Designing a nanobody against a RelE/ParE family toxin

The target was a RelE/ParE family toxin from a type II toxin-antitoxin system of Alphaproteobacteria, and the binder was a 116-residue nanobody.

Target sequence: MKPYRVRYRPQAEADLDAIHDWLANVASTSRADAYVDQIIAHCDSFADLPHRGTMRDDLAPGLRTTPWRKRLTIGFRVFEEVREVAVVFIAWRGRNIDDIAELD

Starting nanobody: EVQLQASGGGLVQAGGSLRLSCAASRSMILFPTTGWYRQAPGKQRELVASIDRYGDTDYPDSVKGRFAISRDNAENTVYLQMNSLKPEDTAVYYCNTETLSGSEFWGQGTQVTVSS

Predicted starting complex, target first:
Amino acid sequence: MKPYRVRYRPQAEADLDAIHDWLANVASTSRADAYVDQIIAHCDSFADLPHRGTMRDDLAPGLRTTPWRKRLTIGFRVFEEVREVAVVFIAWRGRNIDDIAELD
Amino acid sequence: EVQLQASGGGLVQAGGSLRLSCAASRSMILFPTTGWYRQAPGKQRELVASIDRYGDTDYPDSVKGRFAISRDNAENTVYLQMNSLKPEDTAVYYCNTETLSGSEFWGQGTQVTVSS
Repeated sequence: MKPYRVRYRPQAEADLDAIHDWLANVASTSRADAYVDQIIAHCDSFADLPHRGTMRDDLAPGLRTTPWRKRLTIGFRVFEEVREVAVVFIAWRGRNIDDIAELD
Repeated sequence: EVQLQASGGGLVQAGGSLRLSCAASRSMILFPTTGWYRQAPGKQRELVASIDRYGDTDYPDSVKGRFAISRDNAENTVYLQMNSLKPEDTAVYYCNTETLSGSEFWGQGTQVTVSS
């Protein structure tokens, strides 16, 4: 049986761009690369264990969230019929995520 | 927006070598797949080499063993080392990248001419 396929929505890509730009500016490009690489590797691992995190159907149908390293919340959905995990957003903890569900 | 700058083309004798470079305006860590394509006059554009963010490469039989793609994330650059060049390798070479969300960006071509 095949693992799930992980895909990134445009909002999640924009979030990664923004995290990278911010960290490159306040620290270094090398640190930004390493940090974002770890986020992407973690999200890619959802292919093997997709039914994790906290259900947030209150925000959007099927939405799940999971924290990452005290700083970020990753939002994703699992589509069973097509065996896909869609990474919807990657937000700093404490950020209002209500509007992000509407973008997708 | 991603801008790709390809360079390193030129005229070389058969059996020679060239190294092409493709510099990206954004960090390469954000691009799962980057590759090189070529197009000779009157032919379809064809894949020459691809590399993913984990370092896995792919080549068509026509260049396998002669060409090597590599990426340097610190330099935001992808390279194509072309060895044992043949006149049939003469083409305009284009670099290409795919973003996490599936968008594609193309560099301007660089001419490679292999004389016999």

Numbering runs sequentially along each chain, without an antibody scheme. The target's site was largely helical and acidic, with E13, D17, D33, D37 and D44 lying among P10, L16, H20, V36 and I40, beside Y8 on a strand. All structures and outcomes here were computed, and none was checked by experiment.

In the starting nanobody's CDR1, R26 formed salt bridges to target D17 and D21, S27 met H20 and D33, and I29 lay against D33, V36 and D37. In CDR2, R53 paired with target D37 and Y54 hydrogen-bonded to D44. In CDR3, T99, L100 and S101 gathered around target E13. Each mutant was compared with the baseline, the best design up to then.

1. The first mutant carried D56->N and S103->R, and the verdict was improved predicted binding. In CDR3, R103 formed a salt bridge to target E13 where serine had made no steady contact. Position 56 stayed out of contact. Both replacements made the binder more positive, which plausibly suited the acidic site, and both entered the baseline.

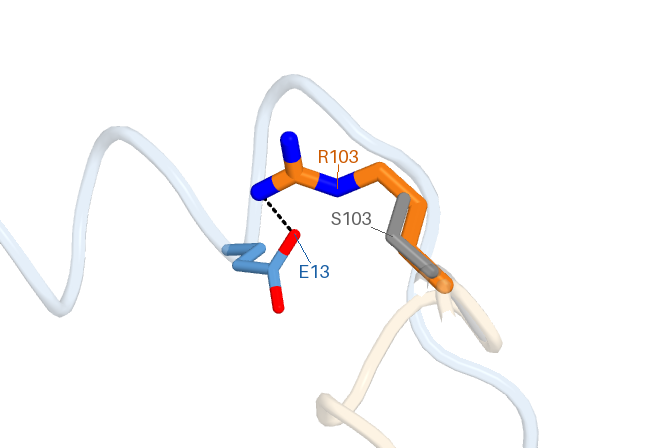
S103->R is shown near target E13, with the old side chain gray, the new one orange and target residues blue. Dashes in these pictures mark polar contacts in a single prediction; the discussion ignores those that don't recur across predictions.

2. The R26->Y, I29->L, Y54->M mutant, set against the baseline, was predicted to bind far more weakly. It could not be placed reliably, so its contacts offered no explanation. Chemically, tyrosine could not reproduce R26's salt bridge to target D17, nor methionine Y54's hydroxyl bond to D44.

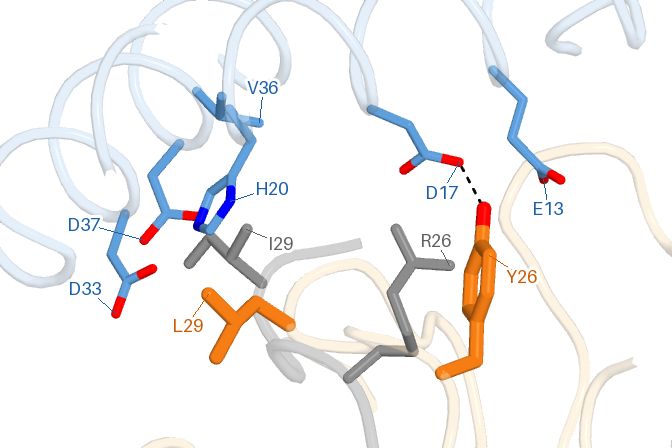
I29->L and R26->Y are shown with target D17, H20, D33, V36 and D37.

3. Following S27->V, L100->M and S101->T, the complex showed greatly impaired binding in the model. V27 still touched target H20 but lost serine's hydrogen bonds to H20 and D33. M100 kept leucine's contacts, whereas T101 no longer hydrogen-bonded to target E13, and R103's salt bridge disappeared. The lost polar contacts were the likely cost.

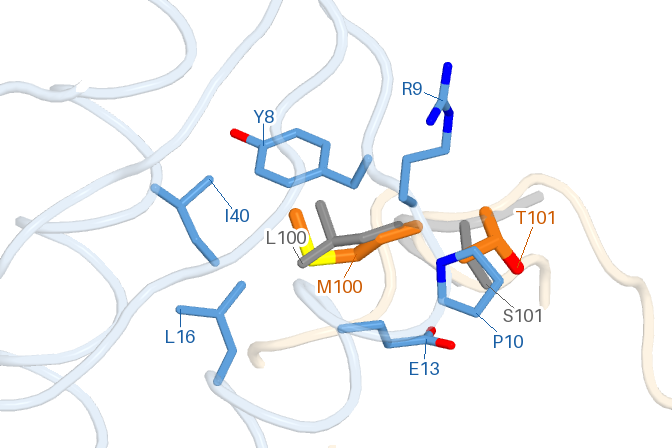
L100->M and S101->T are shown with target Y8, P10, E13 and I40.

4. Binding after R53->Q and R103->T was predicted to fall sharply. R53 had paired with target D37 while lying against I40, but Q53 only grazed D44. T103 lost the bridge to target E13. Binder L30 gained contact with target L16, apparently too little to offset removing positive charge from an acidic interface.

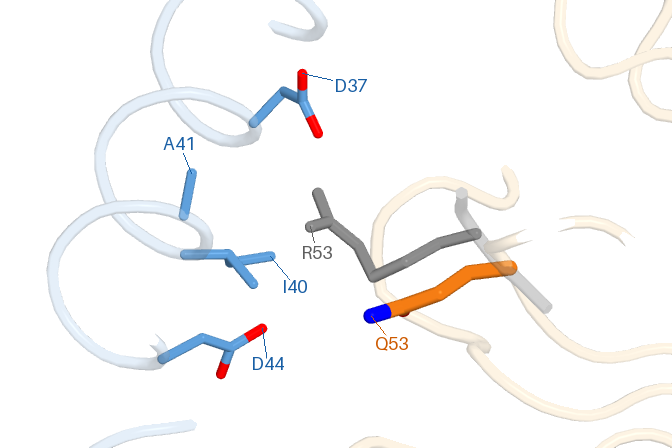
R53->Q is shown with target D37, I40, A41 and D44.

5. For I29->F, Y54->P and R103->Y, the computed verdict was impaired binding. F29 spread beyond target V36 and D37 to H20 and D33. P54 lost the bond to target D44, and Y103 traded the E13 bridge for contact with P10, although binder R26 now reached E13. Binder R53 and L100 both left target I40, and S27 lost its bond to D33, suggesting that the larger ring or the proline had disturbed the fit.

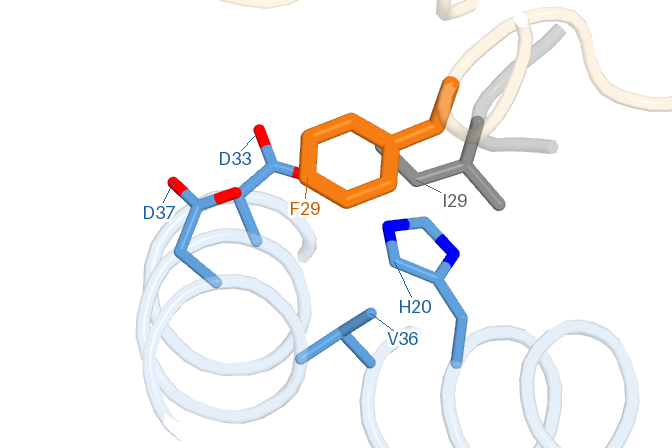
I29->F is shown with target H20, D33, V36 and D37, with the old binder laid onto the new pose.

6. Against the baseline, the R26->A, R53->I mutant was a far weaker predicted binder. No dependable pose emerged. The arginines had bridged to target D17 and D37, and nonpolar side chains could do neither job, though their separate importance remained unknown.

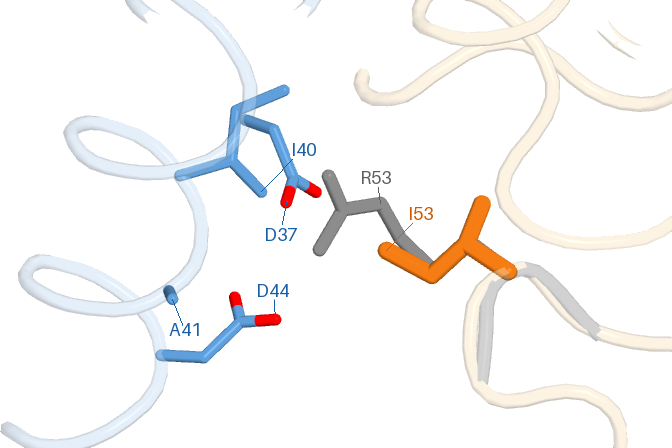
R53->I is shown with target D37, I40, A41 and D44, with the mutant laid onto the earlier design's pose.

7. With I29->Y, R53->K and L100->I, modelled binding deteriorated greatly. Y29 added hydrogen bonds to target D37 and the D33 backbone, and I100 retained leucine's contacts. K53 kept the bridge to target D37 but left I40, while binder S27 and Y54 lost their bonds to D33 and D44. New contacts apparently did not compensate for disrupted ones.

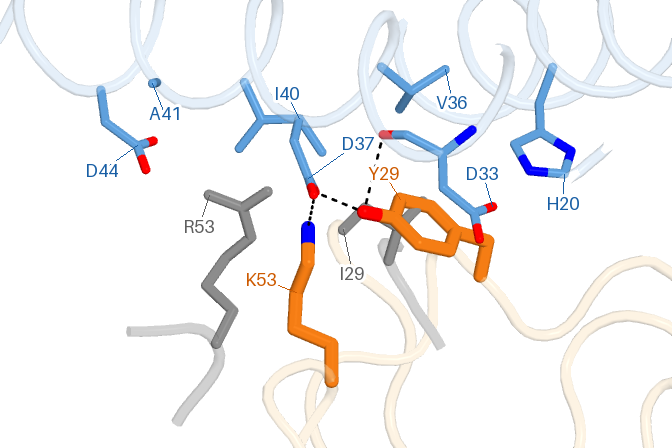
I29->Y and R53->K are shown with target H20, D33, D37 and I40.

8. After R53->Y and R103->K, expected binding was much reduced. Y53 still lay against target I40 but offered D37 a neutral hydrogen bond in place of a salt bridge. K103 scarcely reached target E13. Arginine's length and broad charged tip may have mattered at either position.

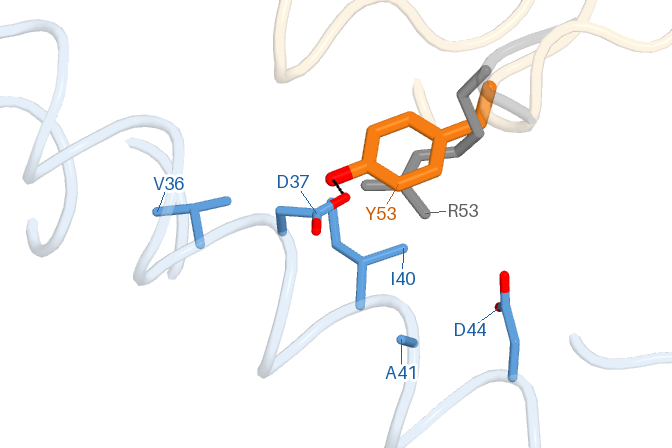
R53->Y is shown with target V36, D37, I40 and D44.

9. Next came M28->L, I29->V and T33->S, all in CDR1, with a verdict of improved predicted binding. The smaller V29 touched target D33 instead of V36 and D37, while binder positions 28 and 33 stayed out of contact. The contacts did not explain the gain, though the loop may have settled more comfortably. All three replacements joined the baseline.

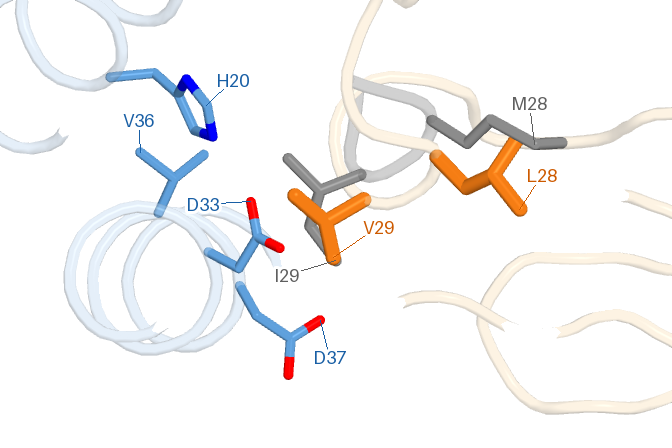
I29->V and M28->L are shown with target H20, D33, V36 and D37.

10. The Y54->M, G102->P mutant was predicted to bind more weakly than the baseline. M54 lost tyrosine's hydrogen bond to target D44. P102 brushed target R7 where glycine had brushed E13, and binder S101 lost its backbone bond to E13, perhaps because proline restricted the loop.

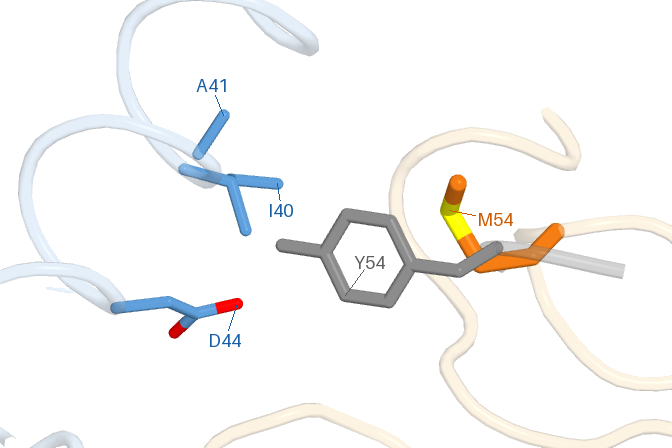
Y54->M is shown with target I40, A41 and D44.

11. Following T99->L and L100->I, the complex showed much poorer computed binding. L99 rested against target E13 without threonine's hydrogen bond. I100 added target E13 and L16 to its contacts with Y8 and I40, while binder R26 lost its bridge, which in this baseline went to target D21. Crowding a carboxylate with nonpolar groups was probably unfavorable.

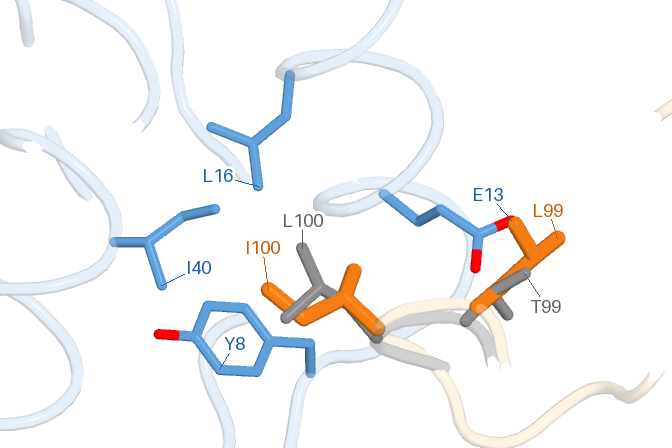
L100->I and T99->L are shown with target Y8, E13, L16 and I40.

12. Binding after Y54->R, L100->H and R103->Y dropped steeply in the prediction. With no trustworthy pose, the cause was unclear. Polar histidine may have been a poor substitute for leucine against target Y8 and I40, and Y103 lacked the charge to pair with E13.

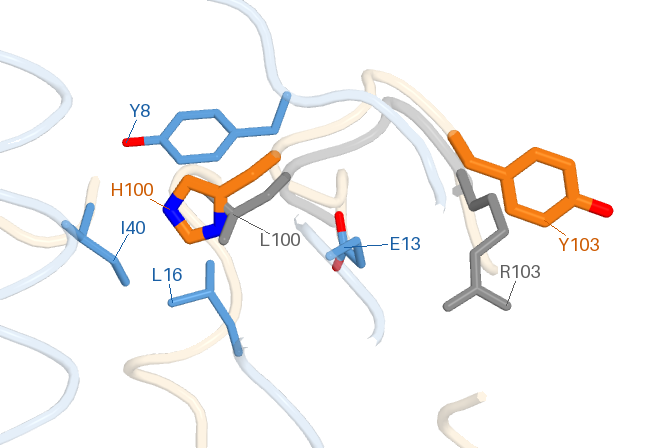
L100->H and R103->Y are shown with target Y8, E13, L16 and I40.

13. For R26->K and P32->K, the verdict was stronger predicted binding. K26 bridged to target D17 where arginine had bridged to D21. K32 made no steady contact, but binder L30 gained contact with target H20, and Y54 now lay against D44. Added positive charge or a loop freed of proline might have helped. Both replacements passed into the baseline.

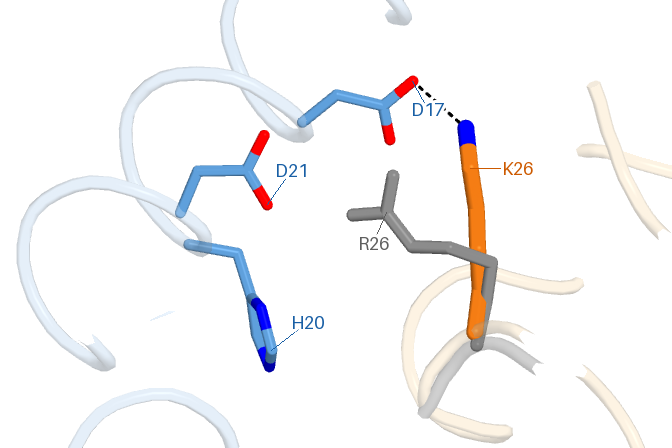
R26->K is shown with target D17, H20 and D21.

14. Compared with the baseline, the S27->W, S101->N mutant was a weaker binder in the model. W27 lay against target H20 and T29 but lost the bond to D33. N101 kept the backbone bond to target E13 and added bonds to R7 and Y8, yet lost serine's side-chain bond to E13. Small hydroxyls seemed better matched to these carboxylates.

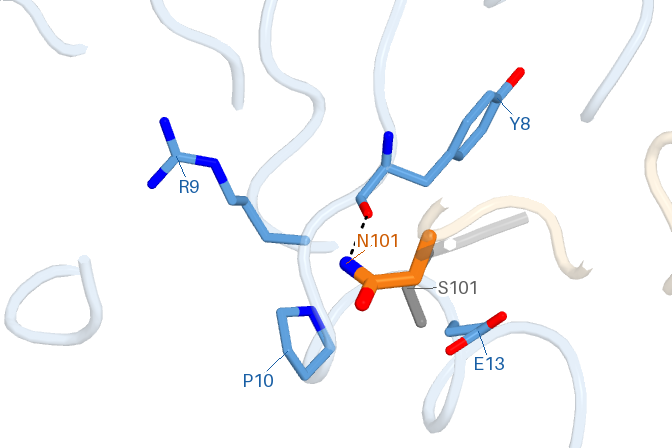
S101->N is shown with target Y8, R9, P10 and E13.

15. With L30->F and S101->P, the complex showed severely impaired predicted binding. The nanobody adopted a different pose, with F30 against target D37 and I40 and P101 against L16, H20 and V36, roughly where L30 had been. Proline has neither a hydroxyl nor a backbone NH, which may have released CDR3 from target E13.

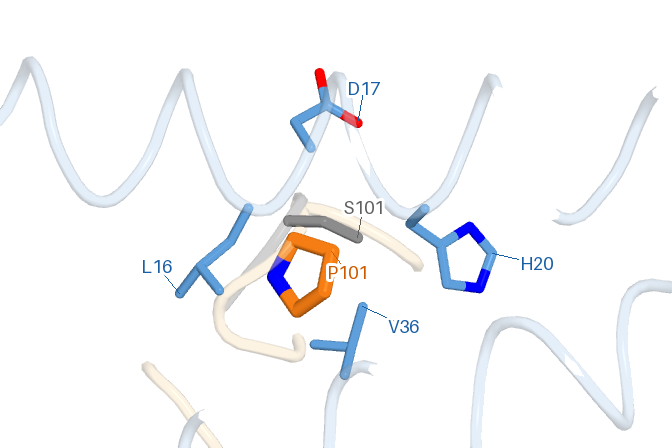
S101->P is shown with target L16, D17, H20 and V36, with the old binder laid onto the new pose.

16. After L30->W and S101->H, computed binding was far lower. W30 covered target D17 and V36 as well as L16 and H20, and H101 kept a hydrogen bond to E13, but not the backbone one. The pose shifted, breaking binder K26's bridge to target D17 and T99's bond to E13. The added bulk probably displaced the loops.

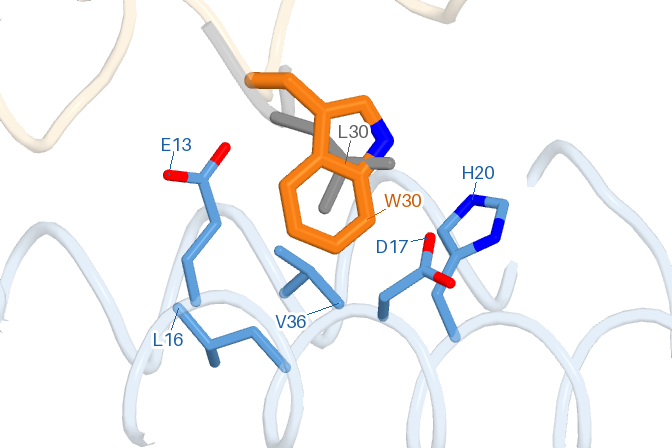
L30->W is shown with target L16, D17, H20 and V36.

17. For R53->N and T99->H, the modelled verdict was greatly impaired binding. Short, neutral N53 lost the bridge to target D37 and only skimmed I40. H99 touched target E13 without threonine's hydrogen bond. Both losses plausibly contributed.

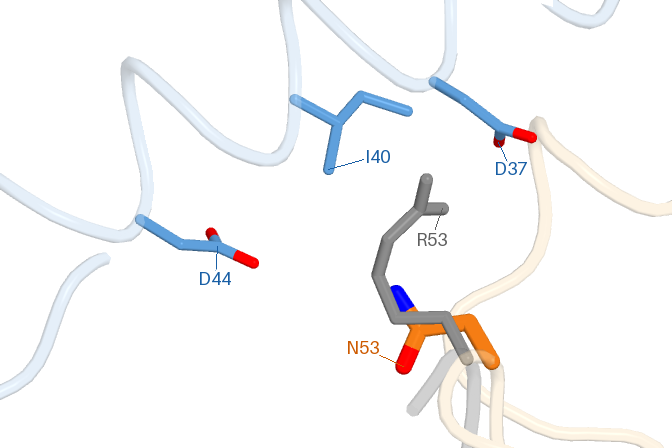
R53->N is shown with target D37, I40 and D44.

The best design was mutant 13, which combined R26->K, M28->L, I29->V, P32->K, T33->S, D56->N and S103->R. It had a confidently modelled interface and was predicted to bind far better than the starting nanobody.

Final nanobody: EVQLQASGGGLVQAGGSLRLSCAASKSLVLFKSTGWYRQAPGKQRELVASIDRYGNTDYPDSVKGRFAISRDNAENTVYLQMNSLKPEDTAVYYCNTETLSGREFWGQGTQVTVSS

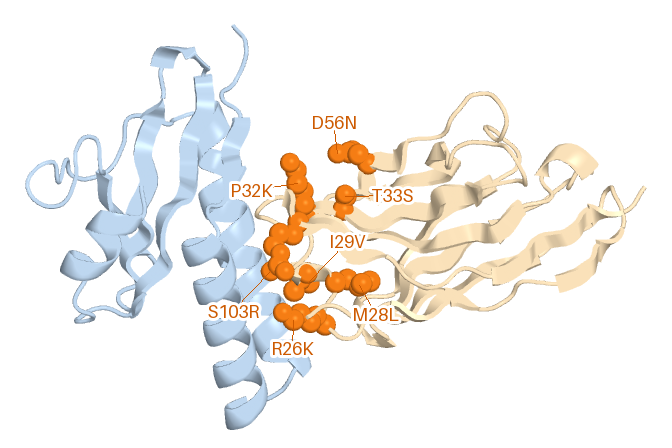
The final complex is shown with the target pale blue, the binder pale orange and side chains that differ from the start as orange spheres.

Because replacements always came in groups, the preferences at individual positions were inferences. The predictions favored positive side chains facing the target's acids: lysine or arginine at binder position 26 for D17 or D21, and arginine at 53, which paired with D37 while covering I40. Arginine was also favored at 103, although its bridge to target E13 was not among the final design's contacts.

They also favored hydroxyls for the target's carboxylates, with binder S27 at D33, Y54 at D44, and T99 and S101 at E13. Nonpolar contact was best supplied by moderate side chains: binder L100 against target Y8 and I40, L30 against L16 and H20, and a compact valine at 29. The changes to avoid, on these predictions, were aromatic bulk in CDR1, proline at 54, 101 or 102, and giving up a salt bridge or hydroxyl bond for broader packing.